Student: The target is a glutaredoxin domain-containing protein from the Terrabacteria group: MSMFSTLSPYGRLSAPPVVPVVVYGRRWCGLTQMVRRYLDRNGIPYEYVDLDAHPEARSRLAWMTGGRVYNPVVYVGGEVLVQPTIGELQWALSRSGQR

The starting nanobody is: EVQLVESGGGVVQPGGSLRLSCAASGFDIDLYDMYWYRQAAGIERELIASIYLLDRTKYVDSVKGRFTISRDNSENTMYLQMNSLRAEDTGLYYCASRKFKFTGGPPGKLYWGQGTLVTVSS

Tutor: Every structure and outcome we discuss is a prediction, and none rests on a binding measurement.

Student: With that nanobody as the parent sequence, what do the mutations Tyr52Lys and Phe102Trp do?

Tutor: The design ranks worse. In the parent, binder Tyr52 in CDR2 rests against target Pro20 and Tyr75, and Phe102 in CDR3 against target Val80. Lysine may bring charge to a largely nonpolar patch, and tryptophan may be too bulky, but the mutant cannot be placed reliably enough to tell.

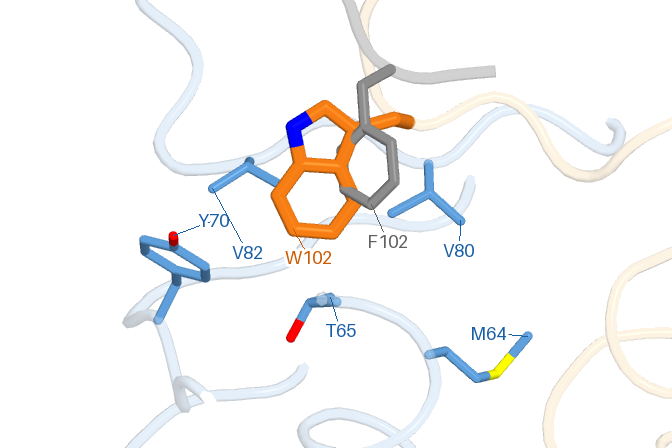
Phe102Trp near target Met64, Thr65 and Val80, with the old side chain gray, the new one orange and target residues blue. The close-ups each come from a single predicted structure, whose polar contacts are dashed; some don't hold up in repeat predictions, and the text doesn't count them.

Student: What about Phe102Lys with Thr103Trp?

Tutor: Predicted affinity is lower. Binder Phe102 covers target Val80, which Thr103 only grazes. The new arrangement is uncertain, though a charged lysine is plausibly a poor partner for valine.

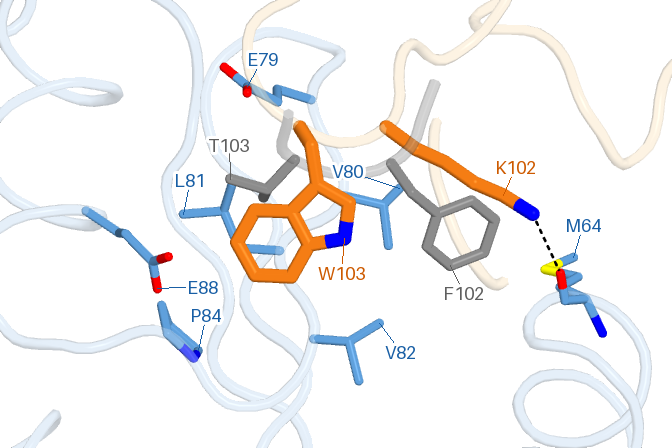
Phe102Lys and Thr103Trp near target Met64, Glu79 and Val80.

Student: And Leu31Phe with Phe102Leu?

Tutor: It ranks about the same, so the parent sequence stays. Binder Phe31 in CDR1 meets target Trp63 and Met64 as leucine did, and Leu102 keeps the contact with target Val80. CDR2 picks up target Val22, Val49 and Leu61 without net benefit. Both positions seem to tolerate these hydrophobic exchanges.

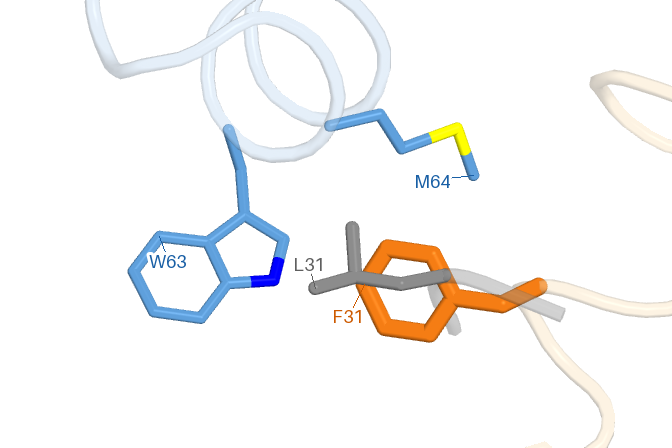
Leu31Phe beside target Trp63 and Met64.

Student: How does Asp55Ala with Arg56Tyr fare?

Tutor: The pair is computed to be unfavorable. It removes the charges behind two salt bridges, binder Asp55 to target Arg60 and binder Arg56 to target Glu47. That is a likely cause, although there is no dependable model of the mutant complex.

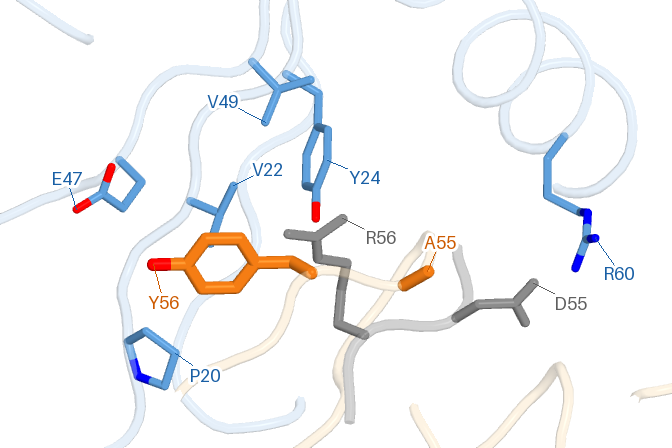
Asp55Ala and Arg56Tyr near target Tyr24, Glu47 and Arg60.

Student: Suppose the mutations are Leu31Ser and Asp55Tyr.

Tutor: That ranks worse. Its geometry is unresolved, but serine offers little to replace binder Leu31 against target Trp63 and Met64, and tyrosine lacks the charge that pairs with target Arg60. Either loss could matter.

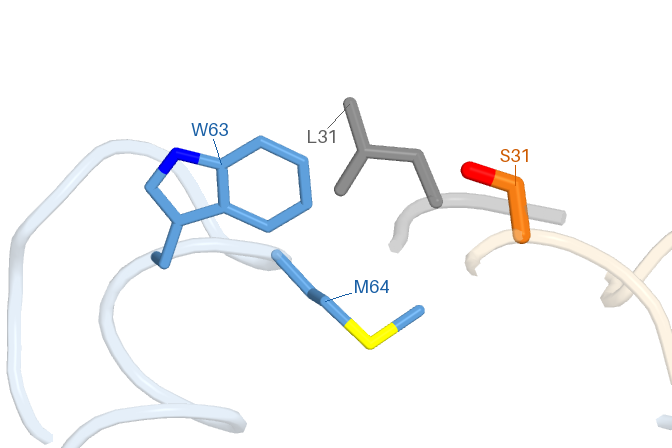
Leu31Ser beside target Trp63 and Met64.

Student: What happens with Asp28Ser and Asp30Ile?

Tutor: Predicted affinity drops. Binder Asp28 only brushes target Trp63, whereas Asp30 forms another salt bridge to target Arg60. I would suspect the lost bridge, though the prediction leaves the mutant's position in doubt.

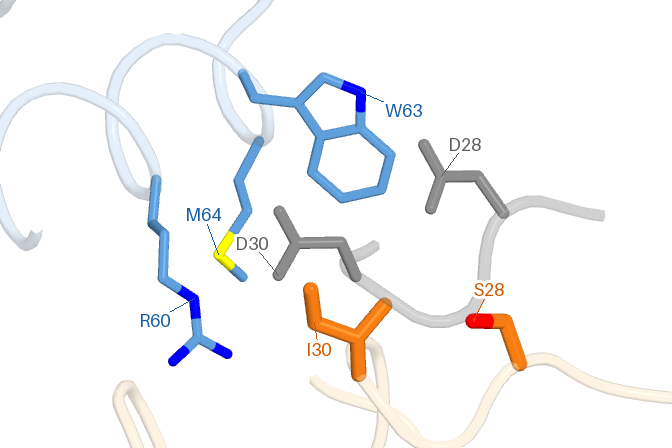
Asp28Ser and Asp30Ile near target Arg60, Trp63 and Met64.

Student: And Asp55Met together with Lys101Ser?

Tutor: This also ranks worse, and it yields no trustworthy structure. Methionine cannot keep the salt bridge to target Arg60. Binder Lys101 lies along target Glu79 and makes backbone hydrogen bonds with target Gly78 and Val80. Serine could in principle keep those bonds, so the missing acid is the simpler explanation.

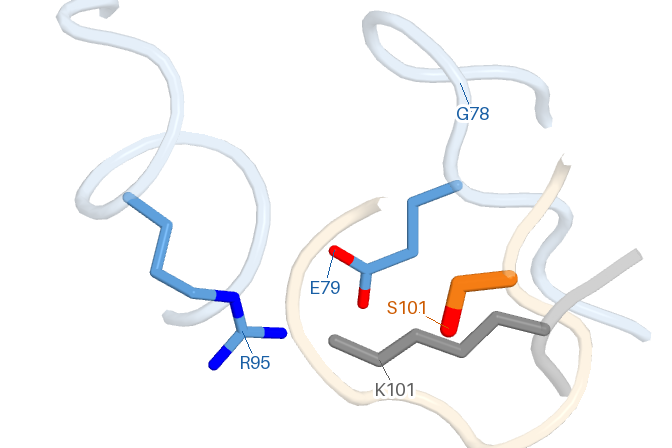
Lys101Ser near target Gly78, Glu79 and Arg95.

Student: What do Tyr52Leu and Leu53Trp give?

Tutor: They are computed to be unfavorable. Binder Leu53 nestles among target Tyr24, Leu61, Met64, Tyr75 and Val80, with its backbone hydrogen-bonded to that Tyr24. Tryptophan may overfill this hydrophobic pocket, and Leu52 may fit target Pro20 and Tyr75 differently, but neither can be located with confidence.

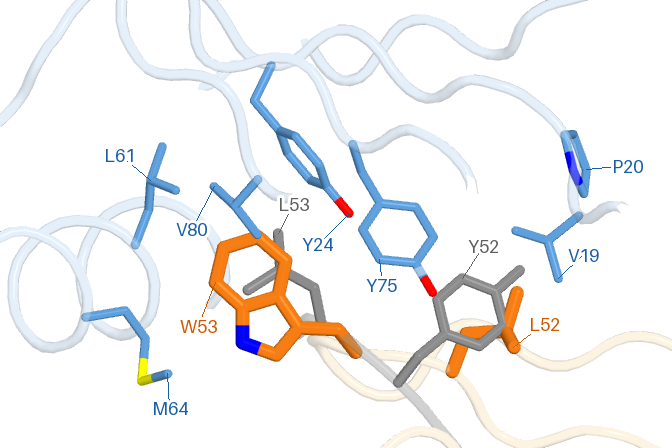
Tyr52Leu and Leu53Trp among target Pro20, Tyr24, Leu61 and Tyr75.

Student: How about Leu31Val and Leu53Asn?

Tutor: Predicted affinity is far lower. No reliable complex emerges, but burying a polar amide in the pocket that binder Leu53 fills would probably be costly: it sheds water and finds few hydrogen-bond partners. The shorter Val31 may also fall short of target Trp63 and Met64.

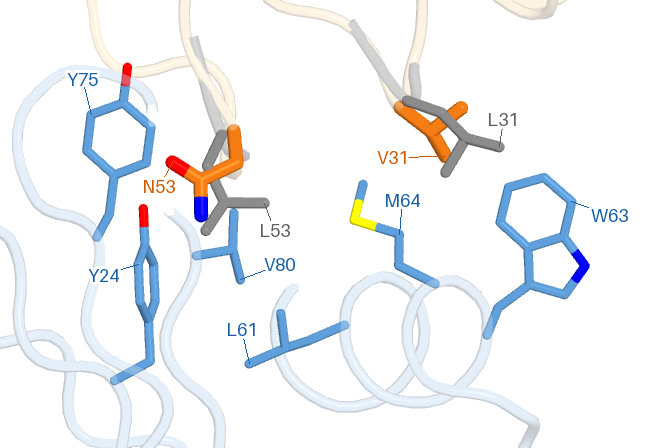
Leu31Val and Leu53Asn laid onto the parent's pose, near target Tyr24, Leu61, Trp63 and Met64.

Student: And Tyr52Gly with Leu54Tyr?

Tutor: That design ranks far worse. Glycine leaves no side chain for target Pro20 and Tyr75. Binder Leu54 sits between target Tyr24 and the helical residues Ala57, Arg60 and Met64, where tyrosine may not fit. Both ideas come from the parent, since the mutant's placement is unclear.

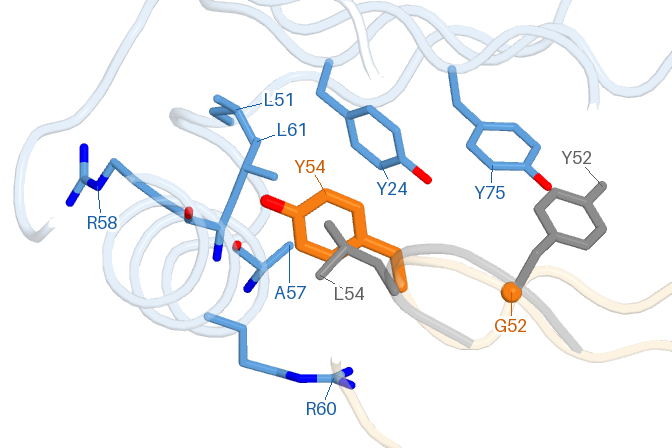
Tyr52Gly and Leu54Tyr laid onto the parent's pose, near target Tyr24, Ala57, Arg60 and Tyr75.

Student: What about Tyr52Ile with Lys101Arg?

Tutor: It ranks far better and becomes the parent sequence. Binder Ile52 still meets target Pro20 and Tyr75. Arg101 keeps the backbone bonds to target Gly78 and Val80 and adds a salt bridge to target Glu79, despite the like charge of target Arg95 nearby. Binder Leu54 gains target Leu61 and binder Arg56 settles against target Glu47 and Val49, while binder Leu31 loses target Trp63. The new bridge or closer CDR2 packing could explain the gain, so neither mutation gets sole credit.

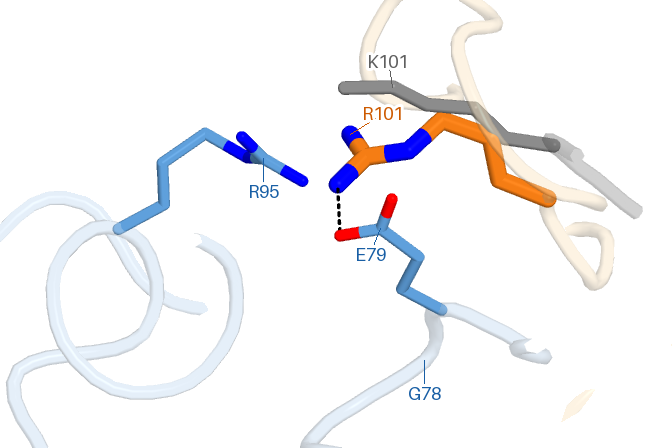
Lys101Arg near target Gly78, Glu79 and Arg95.

Student: On that parent, what do Leu31Phe and Gly104Leu do?

Tutor: They are computed to be unfavorable. Binder Phe31 reaches target Trp63 as well as Met64. Gly104 hardly met target Glu79, whereas Leu104 lies against target Glu88 and Trp91, and the binder's Gly105 backbone bonds to target Arg95. These added contacts do not explain the result; perhaps the loop needs glycine's flexibility.

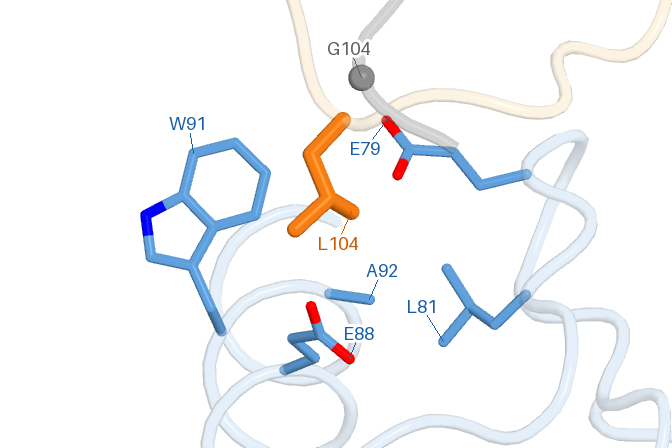
Gly104Leu near target Glu79, Glu88 and Trp91.

Student: And Arg56Ile with Lys58Arg?

Tutor: Predicted affinity is lower. In the parent, binder Arg56 and Lys58 both form salt bridges with target Glu47, and Arg56 also lies across target Val22, Tyr24 and Val49. Ile56 retains only target Val22, Arg58 only target Pro20, and the nanobody shifts. A new backbone bond from binder Gly104 to target Glu79 apparently cannot offset the lost bridges.

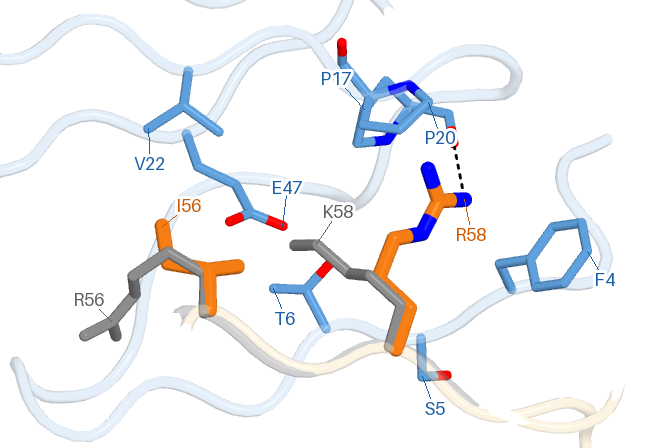
Arg56Ile and Lys58Arg near target Pro20, Val22 and Glu47, with the old binder laid onto the new pose.

Student: How do Lys58Ala and Phe102Leu fare?

Tutor: The design ranks worse. Binder Ala58 gives up target Glu47 and Pro20 for target Val18, whose backbone now bonds to binder Ser50 as the nanobody moves. Leu102 keeps target Val80 but loses target Met64 and Thr65, which phenylalanine reaches in this parent. Lost charge pairing and shorter reach may both contribute.

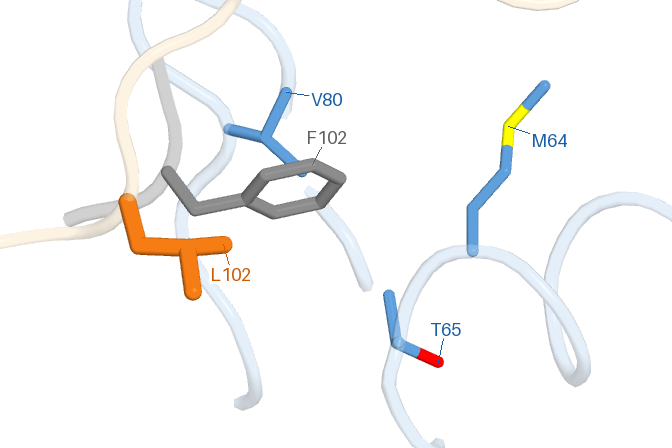
Phe102Leu beside target Met64, Thr65 and Val80.

Student: What of Lys58Arg with Phe100Leu?

Tutor: This pair is computed to be favorable and is carried forward. Binder Arg58 holds the salt bridge to target Glu47, though it leaves target Pro20. Leu100 keeps phenylalanine's contacts with target Tyr75 and Val80 and adds target Gly78, while binder Asp30 gains target Met64. Lys58Arg also appeared in a losing design, so its value may depend on keeping Arg56, or the gain may come from Leu100.

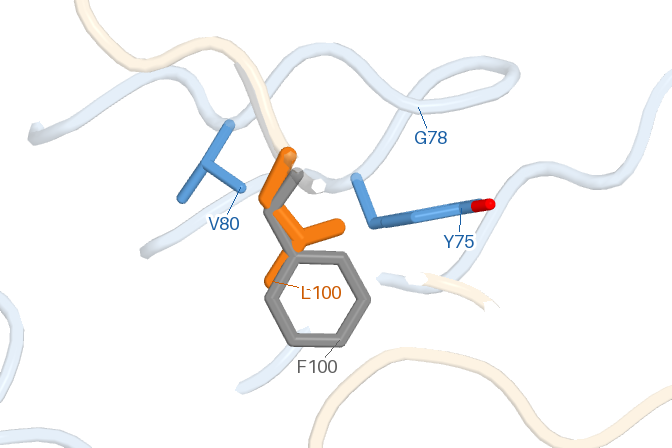
Phe100Leu beside target Tyr75, Gly78 and Val80.

Student: And Asp55Thr with Phe102Leu?

Tutor: Predicted affinity is far lower. Threonine removes a negative charge facing target Arg60, and leucine replaces the ring lying on target Met64 and Val80. The mutant complex is too uncertain to read. Since Phe102Leu was tolerated alongside Leu31Phe, I suspect the lost salt bridge more.

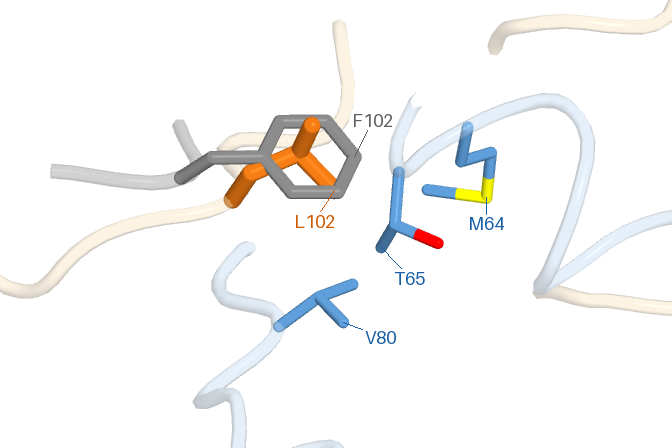
Phe102Leu near target Met64, Thr65 and Val80.

Student: What happens with Ile52Phe and Leu53Phe?

Tutor: That ranks worse. Binder Phe52 touches target Pro20 and Val22 in addition to Tyr75, and Phe53 keeps all of leucine's partners. However, binder Asp30, Leu54 and Arg56 lose their packing against target Met64, Ala57 and Tyr24, respectively. The larger rings may fit at their neighbors' expense.

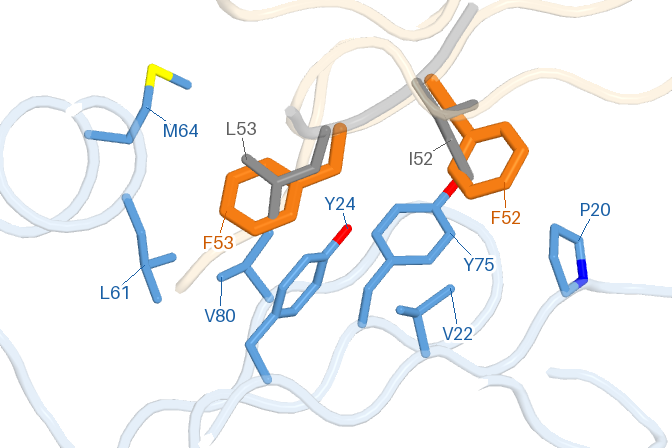
Ile52Phe and Leu53Phe among target Pro20, Val22, Tyr24 and Tyr75.

Student: How about Asp30Ser and Gly104Tyr?

Tutor: They are computed to be strongly unfavorable. Binder Ser30 loses the salt bridge to target Arg60 and only skims target Met64. Tyr104 meets target Glu79, Leu81 and Glu88, where glycine made little contact. Binder Arg58 gains target Pro20, but framework Tyr37 loses its hydrogen bond to the target's Pro9 backbone. The added packing seems a poor trade for these polar contacts, and tyrosine may also constrain the loop.

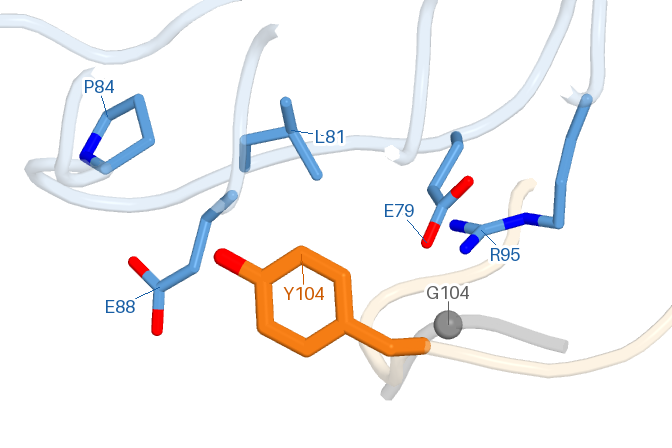
Gly104Tyr near target Glu79, Leu81 and Glu88.

Student: And Leu31Phe with Arg101Asn?

Tutor: Predicted affinity is higher, and both mutations are kept. Binder Leu31 scarcely reached target Met64, while Phe31 lies against target Trp63 and Met64. Asn101 gives up the salt bridge to target Glu79 but preserves the backbone bonds to target Gly78 and Val80. The binder's Gly105 backbone now bonds to that Glu79, and binder Phe102 and Trp112 gain target Thr65 and Leu7, respectively. Binder Asp30 loses target Met64, and Tyr37 its bond to target Pro9. Leu31Phe brought no gain in its other pairings, so a resettled CDR3 may contribute.

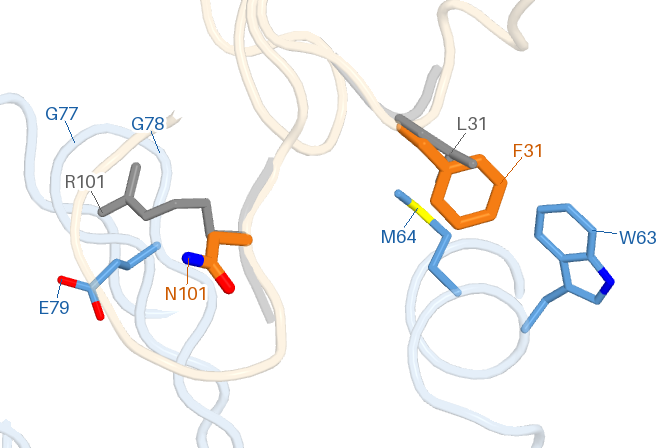
Leu31Phe and Arg101Asn near target Trp63, Met64, Gly78 and Glu79.

Student: Which design is best overall?

Tutor: That last one, which ranks far better than the start and has a confidently predicted interface. Relative to the starting nanobody, it carries Leu31Phe, Tyr52Ile, Lys58Arg, Phe100Leu and Lys101Asn: EVQLVESGGGVVQPGGSLRLSCAASGFDIDFYDMYWYRQAAGIERELIASIILLDRTRYVDSVKGRFTISRDNSENTMYLQMNSLRAEDTGLYYCASRKLNFTGGPPGKLYWGQGTLVTVSS

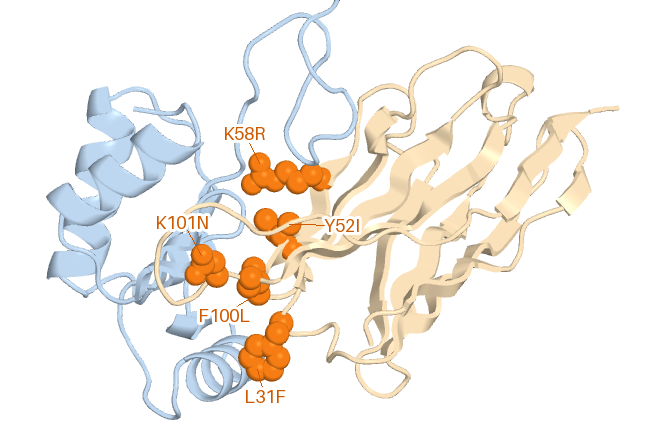
The whole final complex, with the target pale blue, the binder pale orange and side chains that differ from the start as orange spheres.

Student: So what does this target want from a binder?

Tutor: The predictions favor a hydrophobic center flanked by complementary charges, although paired mutations make each position's preference an inference. At the center, they favor medium-sized aliphatic side chains: binder Leu53 in the pocket around target Tyr24, Leu61 and Met64, Leu54 against the helix, and Ile52 and Leu100 on target Tyr75. Phenylalanines at binder positions 31 and 102 suit the surface around target Trp63, Met64 and Val80.

For charge, they favor binder Asp30 and Asp55 facing target Arg60, and binder Arg56 and a basic residue at 58 facing target Glu47. At binder position 101, the constant feature is backbone pairing with target Gly78 and Val80, which both arginine and asparagine support.

They disfavor designs that remove those flanking charges, put a polar residue at binder position 53, crowd 53 or 54 with aromatic rings, or replace Gly104 with a bulky side chain, even when it adds contacts.